Engineer: The nanobody covers a surface of a TIGR01244 family phosphatase from Alphaproteobacteria, made of helices and their adjoining loops.

The target sequence is: MTINHVTPTYSVSGQITEADLVAIAAQGFTSVINNRPDAEIEPDLHAQFMQAEATRLGLAFTYNPISSQGMTMDNLTAQATAIAAAKGPVFAYCRSGMRSTICWAYMNAGTLPVDDILQAAAGAGYNLENMRPQFEAMAAQNG

The starting nanobody, numbered sequentially rather than by an antibody scheme, is: DVQLQASGGGSVQAGGSLRLSCVASQNVPYLAFRGWYRQVPGSQRERVALIVGNIKDVAGSVEGRFTISRDNAKNSIYLQMNNLKPEDSAVYYCRALFGNDYWGQGTQVTVSS

Modelled complex:
């Protein structure tokens, strides 16, 4: 498992296992967000089982599935609600970490300069340059 | 050391308005703000408003009456409280998370009927 730090308080990864949750808890994360729809993955990694293990470890767990066909405003609100409830650093995952990173980028478009958003994503290993127009449009709505 | 300072509480009659302010010290960045909470003695703190990046929301019990905002230049967040009700009486706390979980010291809001 590779943990990709977007900011000091928000990190992303591709798909994880229940065993990875032990390592996530040991590293001081307090909250896990599952951004991968159950329809994309085998049943033993479905959200209900990941949530049960996260709860056993004392991690907050949120299921906020983001479809590969598009991210919604309900996704952004659910992600923000989980971040607001978190008592420490947040760990978010999907298939590759890309959707979890894009969600973070949309939440901050208009508060952070788009160049800073793209630089933070790139530092975490995600090249979002092709989405600059979408982040600029979101920033204009929130400006 | 106080990293967040909340102010603006007071006594008001039902139907009145108050504006709370929370100022963070310069070592707590403005993106670290998470929102406003309130607490009645003997109860747990409950969130009344959140702010995460561009996303703002309020609890259902205060929808249409409370508004959260941020002023980045002043390193501050605000809670505008309109049409106050006696059940809004509580100590109000602002919160930020940046390595540590920071809470303001609280500001008392008392709404009389």
């Amino acid at each position: 498992m590779t943990i990709n730090h977007v900011t000091p308080t928000y990190s992303v990864s591709g798909q994880i296992t229940e065993a990875d949750l032990v390592a996530i808890a040991a590293q001081g994360f307090t909250s896990v967000i599952n951004n991968r729809p159950d329809a994309e993955i085998e049943p033993d990694l479905h959200a209900q089982f990941m949530q049960a293990e996260a709860t056993r470890l004392g991690l907050a767990f949120t299921y906020n599935p983001i479809s590969s066909q598009g991210m919604t405003m309900d996704n952004l609100t659910a992600q923000a609600t989980a971040i607001a409830a978190a008592k420490g650093p947040v760990f978010a995952y999907c298939r590759s970490g890309m959707r979890s990173t894009i969600c973070w980028a949309y939440m901050n478009a208009g508060t952070l300069p788009v160049d800073d958003i793209l630089q933070a994503a790139a530092g975490a290993g995600y090249n979002l340059e092709n989405m600059r127009p979408q982040f600029e449009a979101m920033a204009a709505q929130n400006g | 050391d106080v990293q967040l300072q909340a102010s603006g509480g007071g006594s008001v009659q039902a139907g009145g308005s108050l504006r709370l302010s929370c100022v963070a010290s310069q070592n707590v960045p403005y993106l670290a703000f998470r929102g406003w909470y309130r607490q009645v003695p003997g109860s747990q703190r409950e969130r009344v408003a959140l702010i995460v990046g561009n996303i703002k929301d309020v609890a259902g019990s205060v929808e249409g009456r409370f508004t959260i905002s941020r002023d980045n230049a002043k390193n501050s967040i605000y809670l505008q409280m309109n049409n106050l009700k006696p059940e809004d009486s509580a100590v109000y706390y602002c919160r930020a998370l940046f390595g540590n979980d920071y809470w303001g010291q609280g500001t008392q809001v008392t709404v009389s009927s």

Analyst: Every structure and outcome here is a model's prediction, untested by experiment. The nanobody's CDR2 lies against the target helix spanning Leu76 to Ala85 and reaches target Met107 to Thr111. CDR1 meets target Ile83, Thr111 and Leu112, while CDR3 covers the target loop from Ala86 to Gly88.

Engineer: Binder Ile55 in CDR2 rests on target Leu76, Ala80 and Met107. What does Ile55 to Val do?

Analyst: Predicted binding is essentially unchanged, and Ile55 stays. Valine keeps target Ala80 and Met107 but loses Leu76, while binder Asn54 gains a hydrogen bond to the target Tyr106 backbone. The lost contact may be dispensable or compensated.

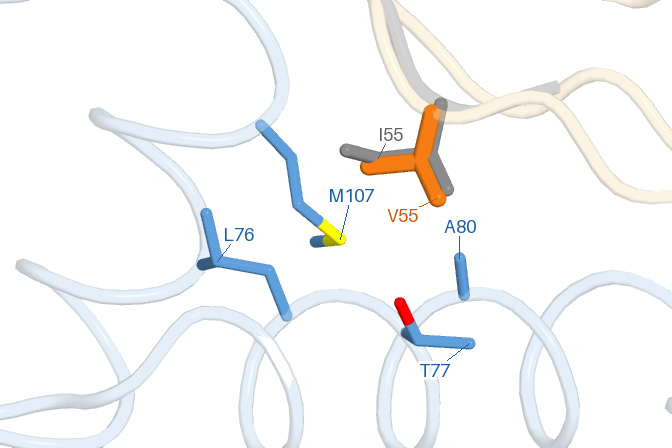
Ile55 to Val, with the old side chain gray, the new one orange, and target Leu76, Thr77, Ala80 and Met107 blue. Dashes in these pictures mark polar contacts in a single prediction; the text follows the consensus of the predictions, so the two can differ.

Engineer: Neighboring Asn54 hydrogen-bonds to the backbones of target Met107, Ala109 and Thr111, and to the Thr111 side chain. What about Asn54 to Asp?

Analyst: Predicted affinity falls sharply, and no reliable binding arrangement emerges. Aspartate's side chain cannot donate hydrogen bonds and would probably place a negative charge beside backbone carbonyl oxygens.

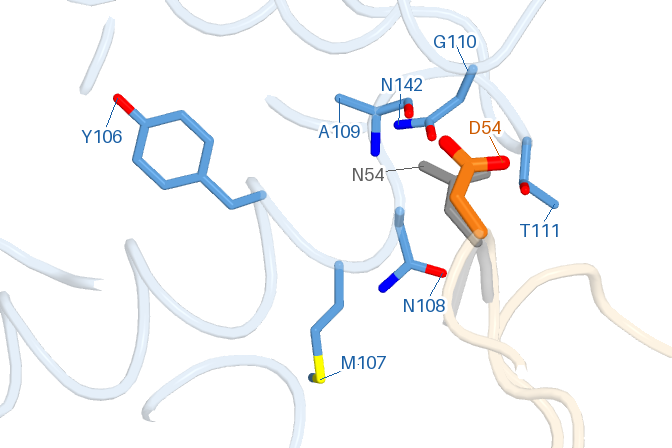
Asn54 to Asp, overlaid on the earlier pose, with target Met107, Ala109 and Thr111.

Engineer: And Asn54 to Gln, in that same network?

Analyst: It is computed to be strongly unfavorable. Glutamine keeps the backbone bond with target Met107 and bonds to Tyr106 and Asn142, but loses Ala109 and Thr111. Its extra carbon likely carries the amide out of register with this loop.

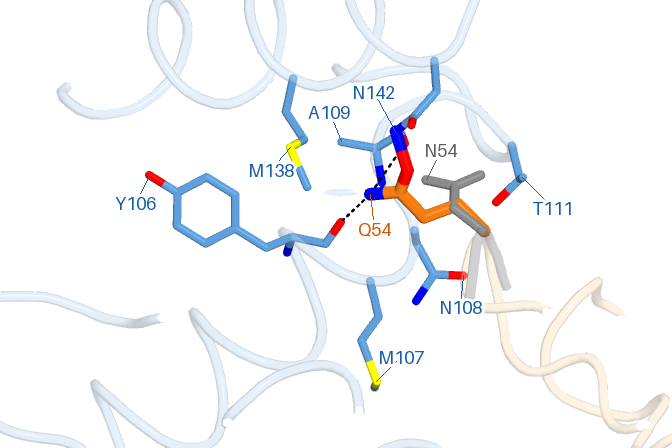
Asn54 to Gln, with target Tyr106, Met107, Thr111 and Asn142.

Engineer: Binder Asn100 in CDR3 has no lasting contact with the target. How does Asn100 to Arg fare?

Analyst: It is predicted to boost binding, and this variant becomes the best design so far. Arginine makes no consistent contact either, so the contacts do not explain the gain.

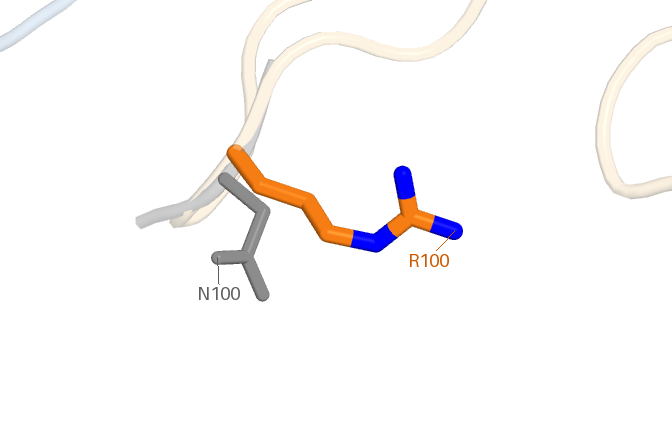
Asn100 to Arg, with no target residue close enough to draw.

Engineer: Also in CDR3, Leu97 lies against target Lys87 and Gly88. What follows from Leu97 to Val?

Analyst: Predicted binding is greatly reduced. Valine only grazes target Thr9, and the nanobody shifts. Binder Leu31 leaves target Thr111 and Leu112, and binder Arg70 loses its hydrogen bond to Thr111. Leucine's reach may help seat the whole interface.

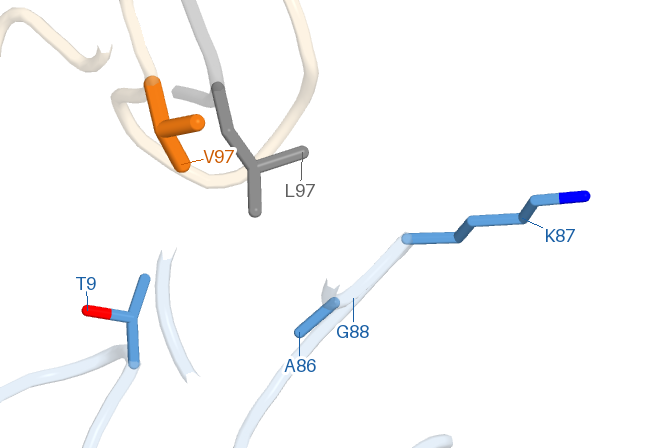
Leu97 to Val, with target Thr9, Ala86, Lys87 and Gly88.

Engineer: Binder Ala32 in CDR1 makes no consistent target contact. What about Ala32 to Leu?

Analyst: The mutation is predicted to be very harmful. Leucine finds no stable partner, and binder Leu31 loses target Thr111 and Leu112. The added bulk probably distorts CDR1.

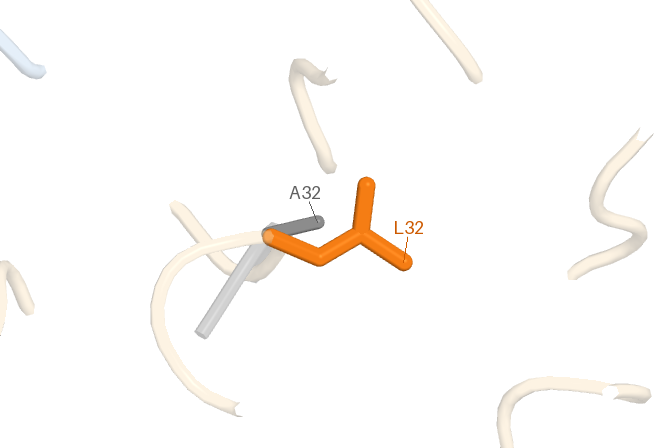
Ala32 to Leu, with no target residue within drawing range.

Engineer: In the best design so far, binder Asn54 bonds to target Met107, Ala109 and Thr111 and touches Asn142. What does Asn54 to Tyr do?

Analyst: It is predicted to diminish binding. Tyrosine retains the backbone bond with target Met107, leans on Thr111 and Asn142, and bonds to the Asn142 backbone. The bonds to Ala109 and Thr111 disappear, including the one from binder Arg70. Ring packing apparently cannot fully replace that network.

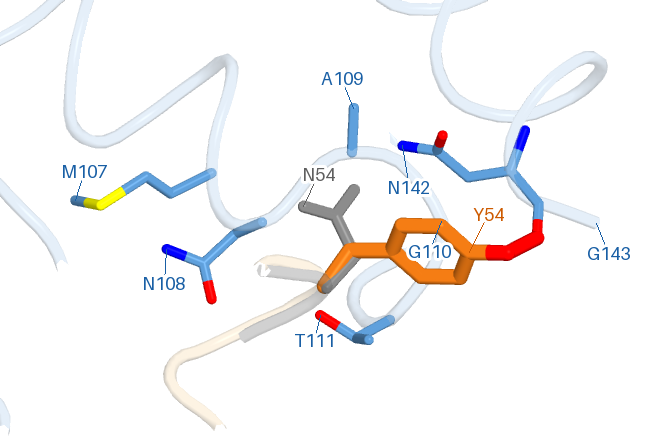
Asn54 to Tyr, with target Met107, Ala109, Thr111 and Asn142.

Engineer: Binder Arg34 in CDR1 presses against target Ile83. How does Arg34 to Lys compare?

Analyst: Predicted affinity falls steeply. Lysine holds no regular target contact, and binder Leu97 loses target Gly88. Since the charge is preserved, arginine's length and flat guanidinium group are likely what matter.

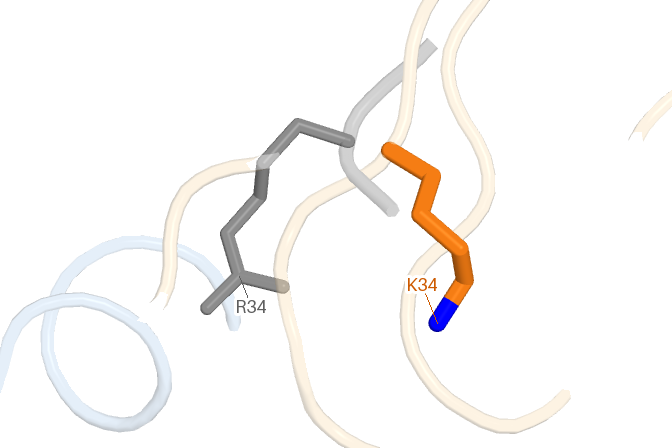
Arg34 to Lys, with the old binder overlaid on the new pose and no target residue close enough to draw.

Engineer: Binder Asp101 in CDR3 just brushes target Lys87. What happens with Asp101 to Glu?

Analyst: Predicted binding is improved, so Glu101 joins Arg100 in the best design so far. Glutamate still only brushes target Lys87. A longer acidic side chain might approach that positive charge more comfortably, though the contacts show no clear difference.

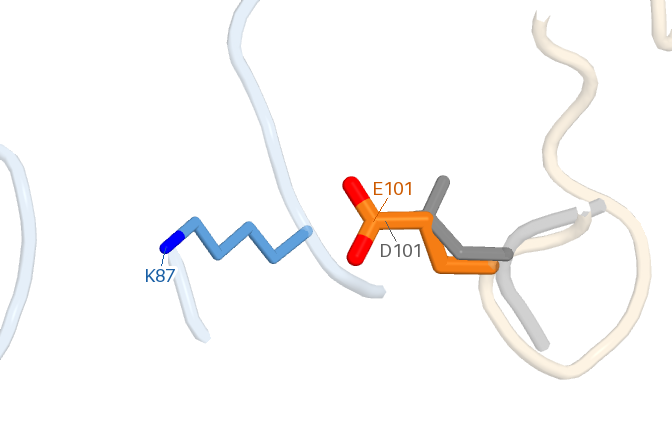
Asp101 to Glu, with target Lys87.

Engineer: Binder Phe98, in the same loop, has no persistent target contact. What about Phe98 to Gly?

Analyst: This variant is computed to be unfavorable. Glycine adds no contact of its own, binder Tyr30 and Leu31 lose target Thr111, and Tyr30 now meets target Pro8. The phenyl ring may support the arrangement of the binder's loops.

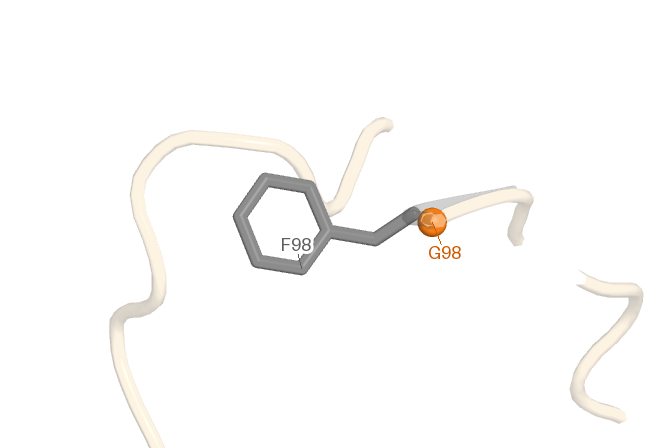
Phe98 to Gly, with no target residue near enough to show.

Engineer: With Glu101 present, binder Ala32 still lacks a regular target contact. What does Ala32 to Leu do in this setting?

Analyst: Predicted binding is again much reduced. Leucine grazes target Thr9, binder Tyr30 meets target Pro8, and binder Arg34 and Gly53 gain hydrogen bonds to target Ile83 and Thr111, respectively. However, Tyr30 and Leu31 both lose Thr111, again suggesting that bulk here displaces CDR1.

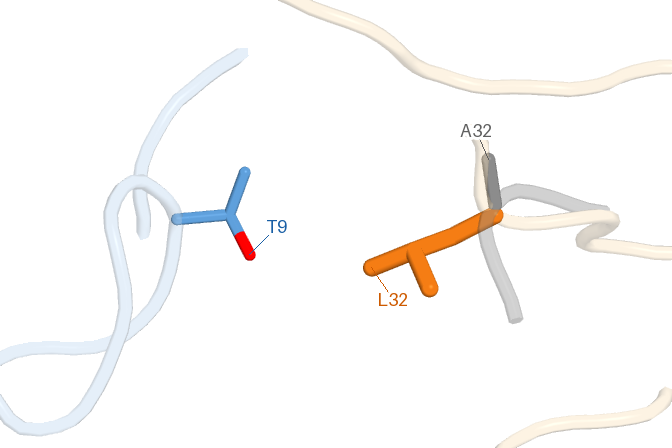
Ala32 to Leu, with target Thr9.

Engineer: Binder Glu101 lightly touches target Lys87. How does Glu101 to Tyr fare?

Analyst: It is predicted to be highly harmful, and the nanobody cannot be placed with confidence. Both acidic residues fare better here, so lost charge, added bulk or both could be responsible.

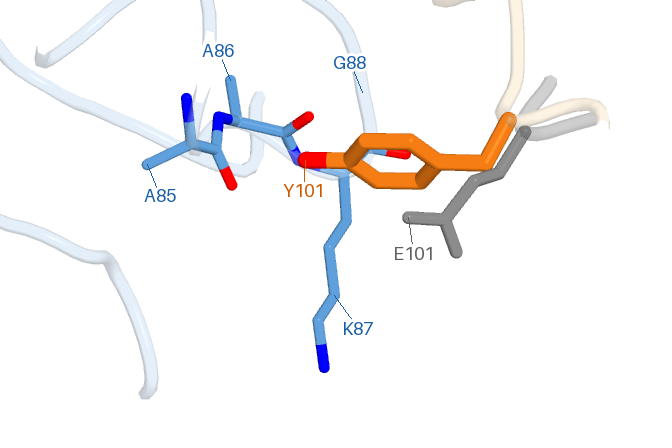
Glu101 to Tyr, overlaid on the earlier pose, with target Ala85 through Gly88.

Engineer: Binder Phe33 in CDR1 has no sustained contact with the target. What about Phe33 to Ala?

Analyst: Predicted affinity falls a long way, leaving no dependable pose. Target contacts do not explain this, but the ring may brace the nanobody's own structure.

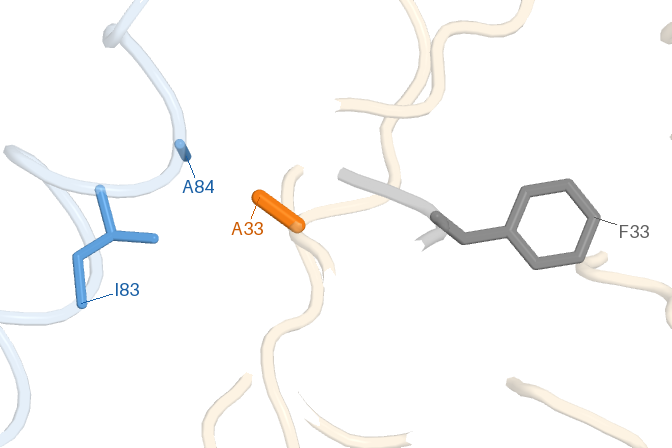
Phe33 to Ala, overlaid on the earlier pose, with target Ile83 and Ala84.

Engineer: Binder Val28 in CDR1 also has no regular partner on the target. And Val28 to Leu?

Analyst: It is computed to be very unfavorable, and the binding geometry becomes uncertain. The contacts offer no reason, though valine's compact shape may suit the packing beneath the loop.

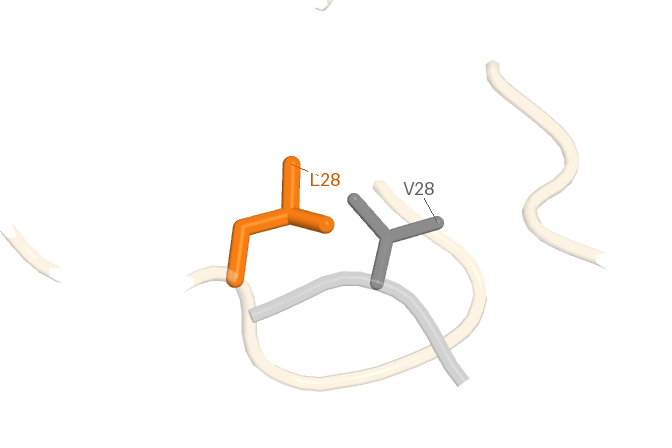
Val28 to Leu, overlaid on the earlier pose, with no target residue close enough to draw.

Engineer: Binder Val52 in CDR2 sits against target Ala80, Ile83 and Ala84. What does Val52 to Ala do?

Analyst: It is predicted to diminish binding greatly. Alanine reaches only target Ala80, and binder Leu50 loses target Ala84. The helix's small alanines probably leave a shallow nonpolar hollow that valine fills better.

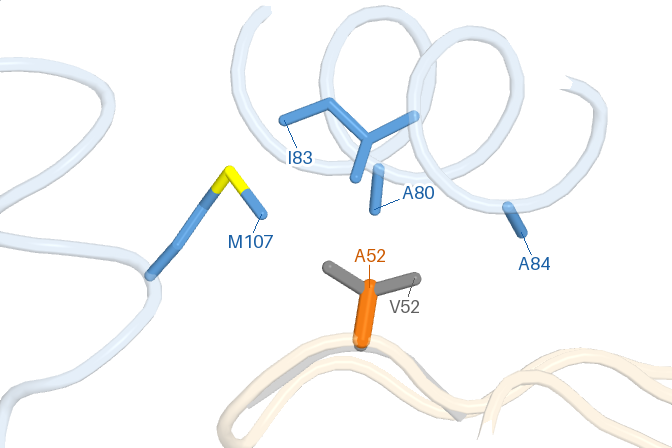
Val52 to Ala, with target Ala80, Ile83, Ala84 and Met107.

Engineer: Binder Leu31 in CDR1 rests on target Thr111 and Leu112. What about Leu31 to Tyr?

Analyst: Predicted binding is severely reduced, with no trustworthy placement of the nanobody. The larger, hydroxyl-bearing ring may not fit where leucine meets this loop.

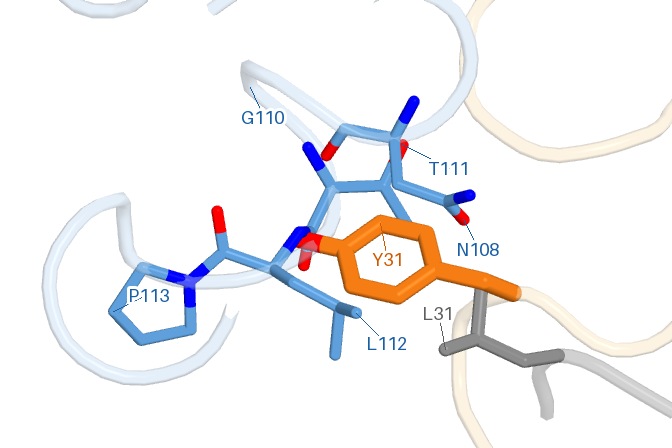
Leu31 to Tyr, overlaid on the earlier pose, with target Asn108, Thr111, Leu112 and Pro113.

Engineer: Which design is best overall?

Analyst: The one carrying Asn100 to Arg and Asp101 to Glu. Its predicted binding is greatly improved over the start, and its interface is modelled with confidence.

Its sequence is: DVQLQASGGGSVQAGGSLRLSCVASQNVPYLAFRGWYRQVPGSQRERVALIVGNIKDVAGSVEGRFTISRDNAKNSIYLQMNNLKPEDSAVYYCRALFGREYWGQGTQVTVSS

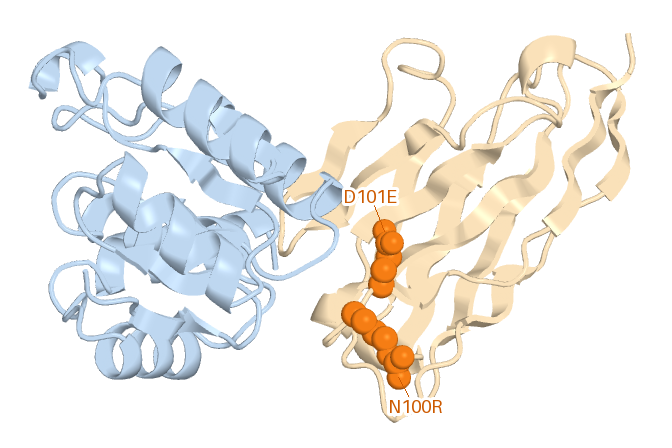
The final complex, with the target pale blue, the binder pale orange, and binder Arg100 and Glu101 as orange spheres.

Engineer: What does this target want from a binder?

Analyst: The predictions favor aliphatic side chains against the target helix around Ala80 and Ala84, supplied by binder Leu50, Val52 and Ile55, with valine also tolerated at 55. At the target's Met107 to Thr111 stretch, they favor the short, neutral amide of binder Asn54 over an acid, a longer amide or a ring.

Binder Tyr30, Leu31 and framework Arg70 hold target Thr111, while binder Arg34 covers target Ile83 and Ala84. Binder Arg95 bonds to the target backbone at Ala84 and Ala86, and binder Leu97 reaches target Lys87 and Gly88. The roles of binder Tyr30, Leu50, Arg70 and Arg95 rest on modelled contacts alone. At the binder's edge, the predictions prefer arginine at 100 and glutamate at 101.

They argue against shortening binder Arg34, Val52 or Leu97, enlarging Leu31 or Ala32, or putting tyrosine at 101. They also favor keeping binder Val28, Phe33 and Phe98, since a residue without a lasting target contact may still position the ones that form the interface.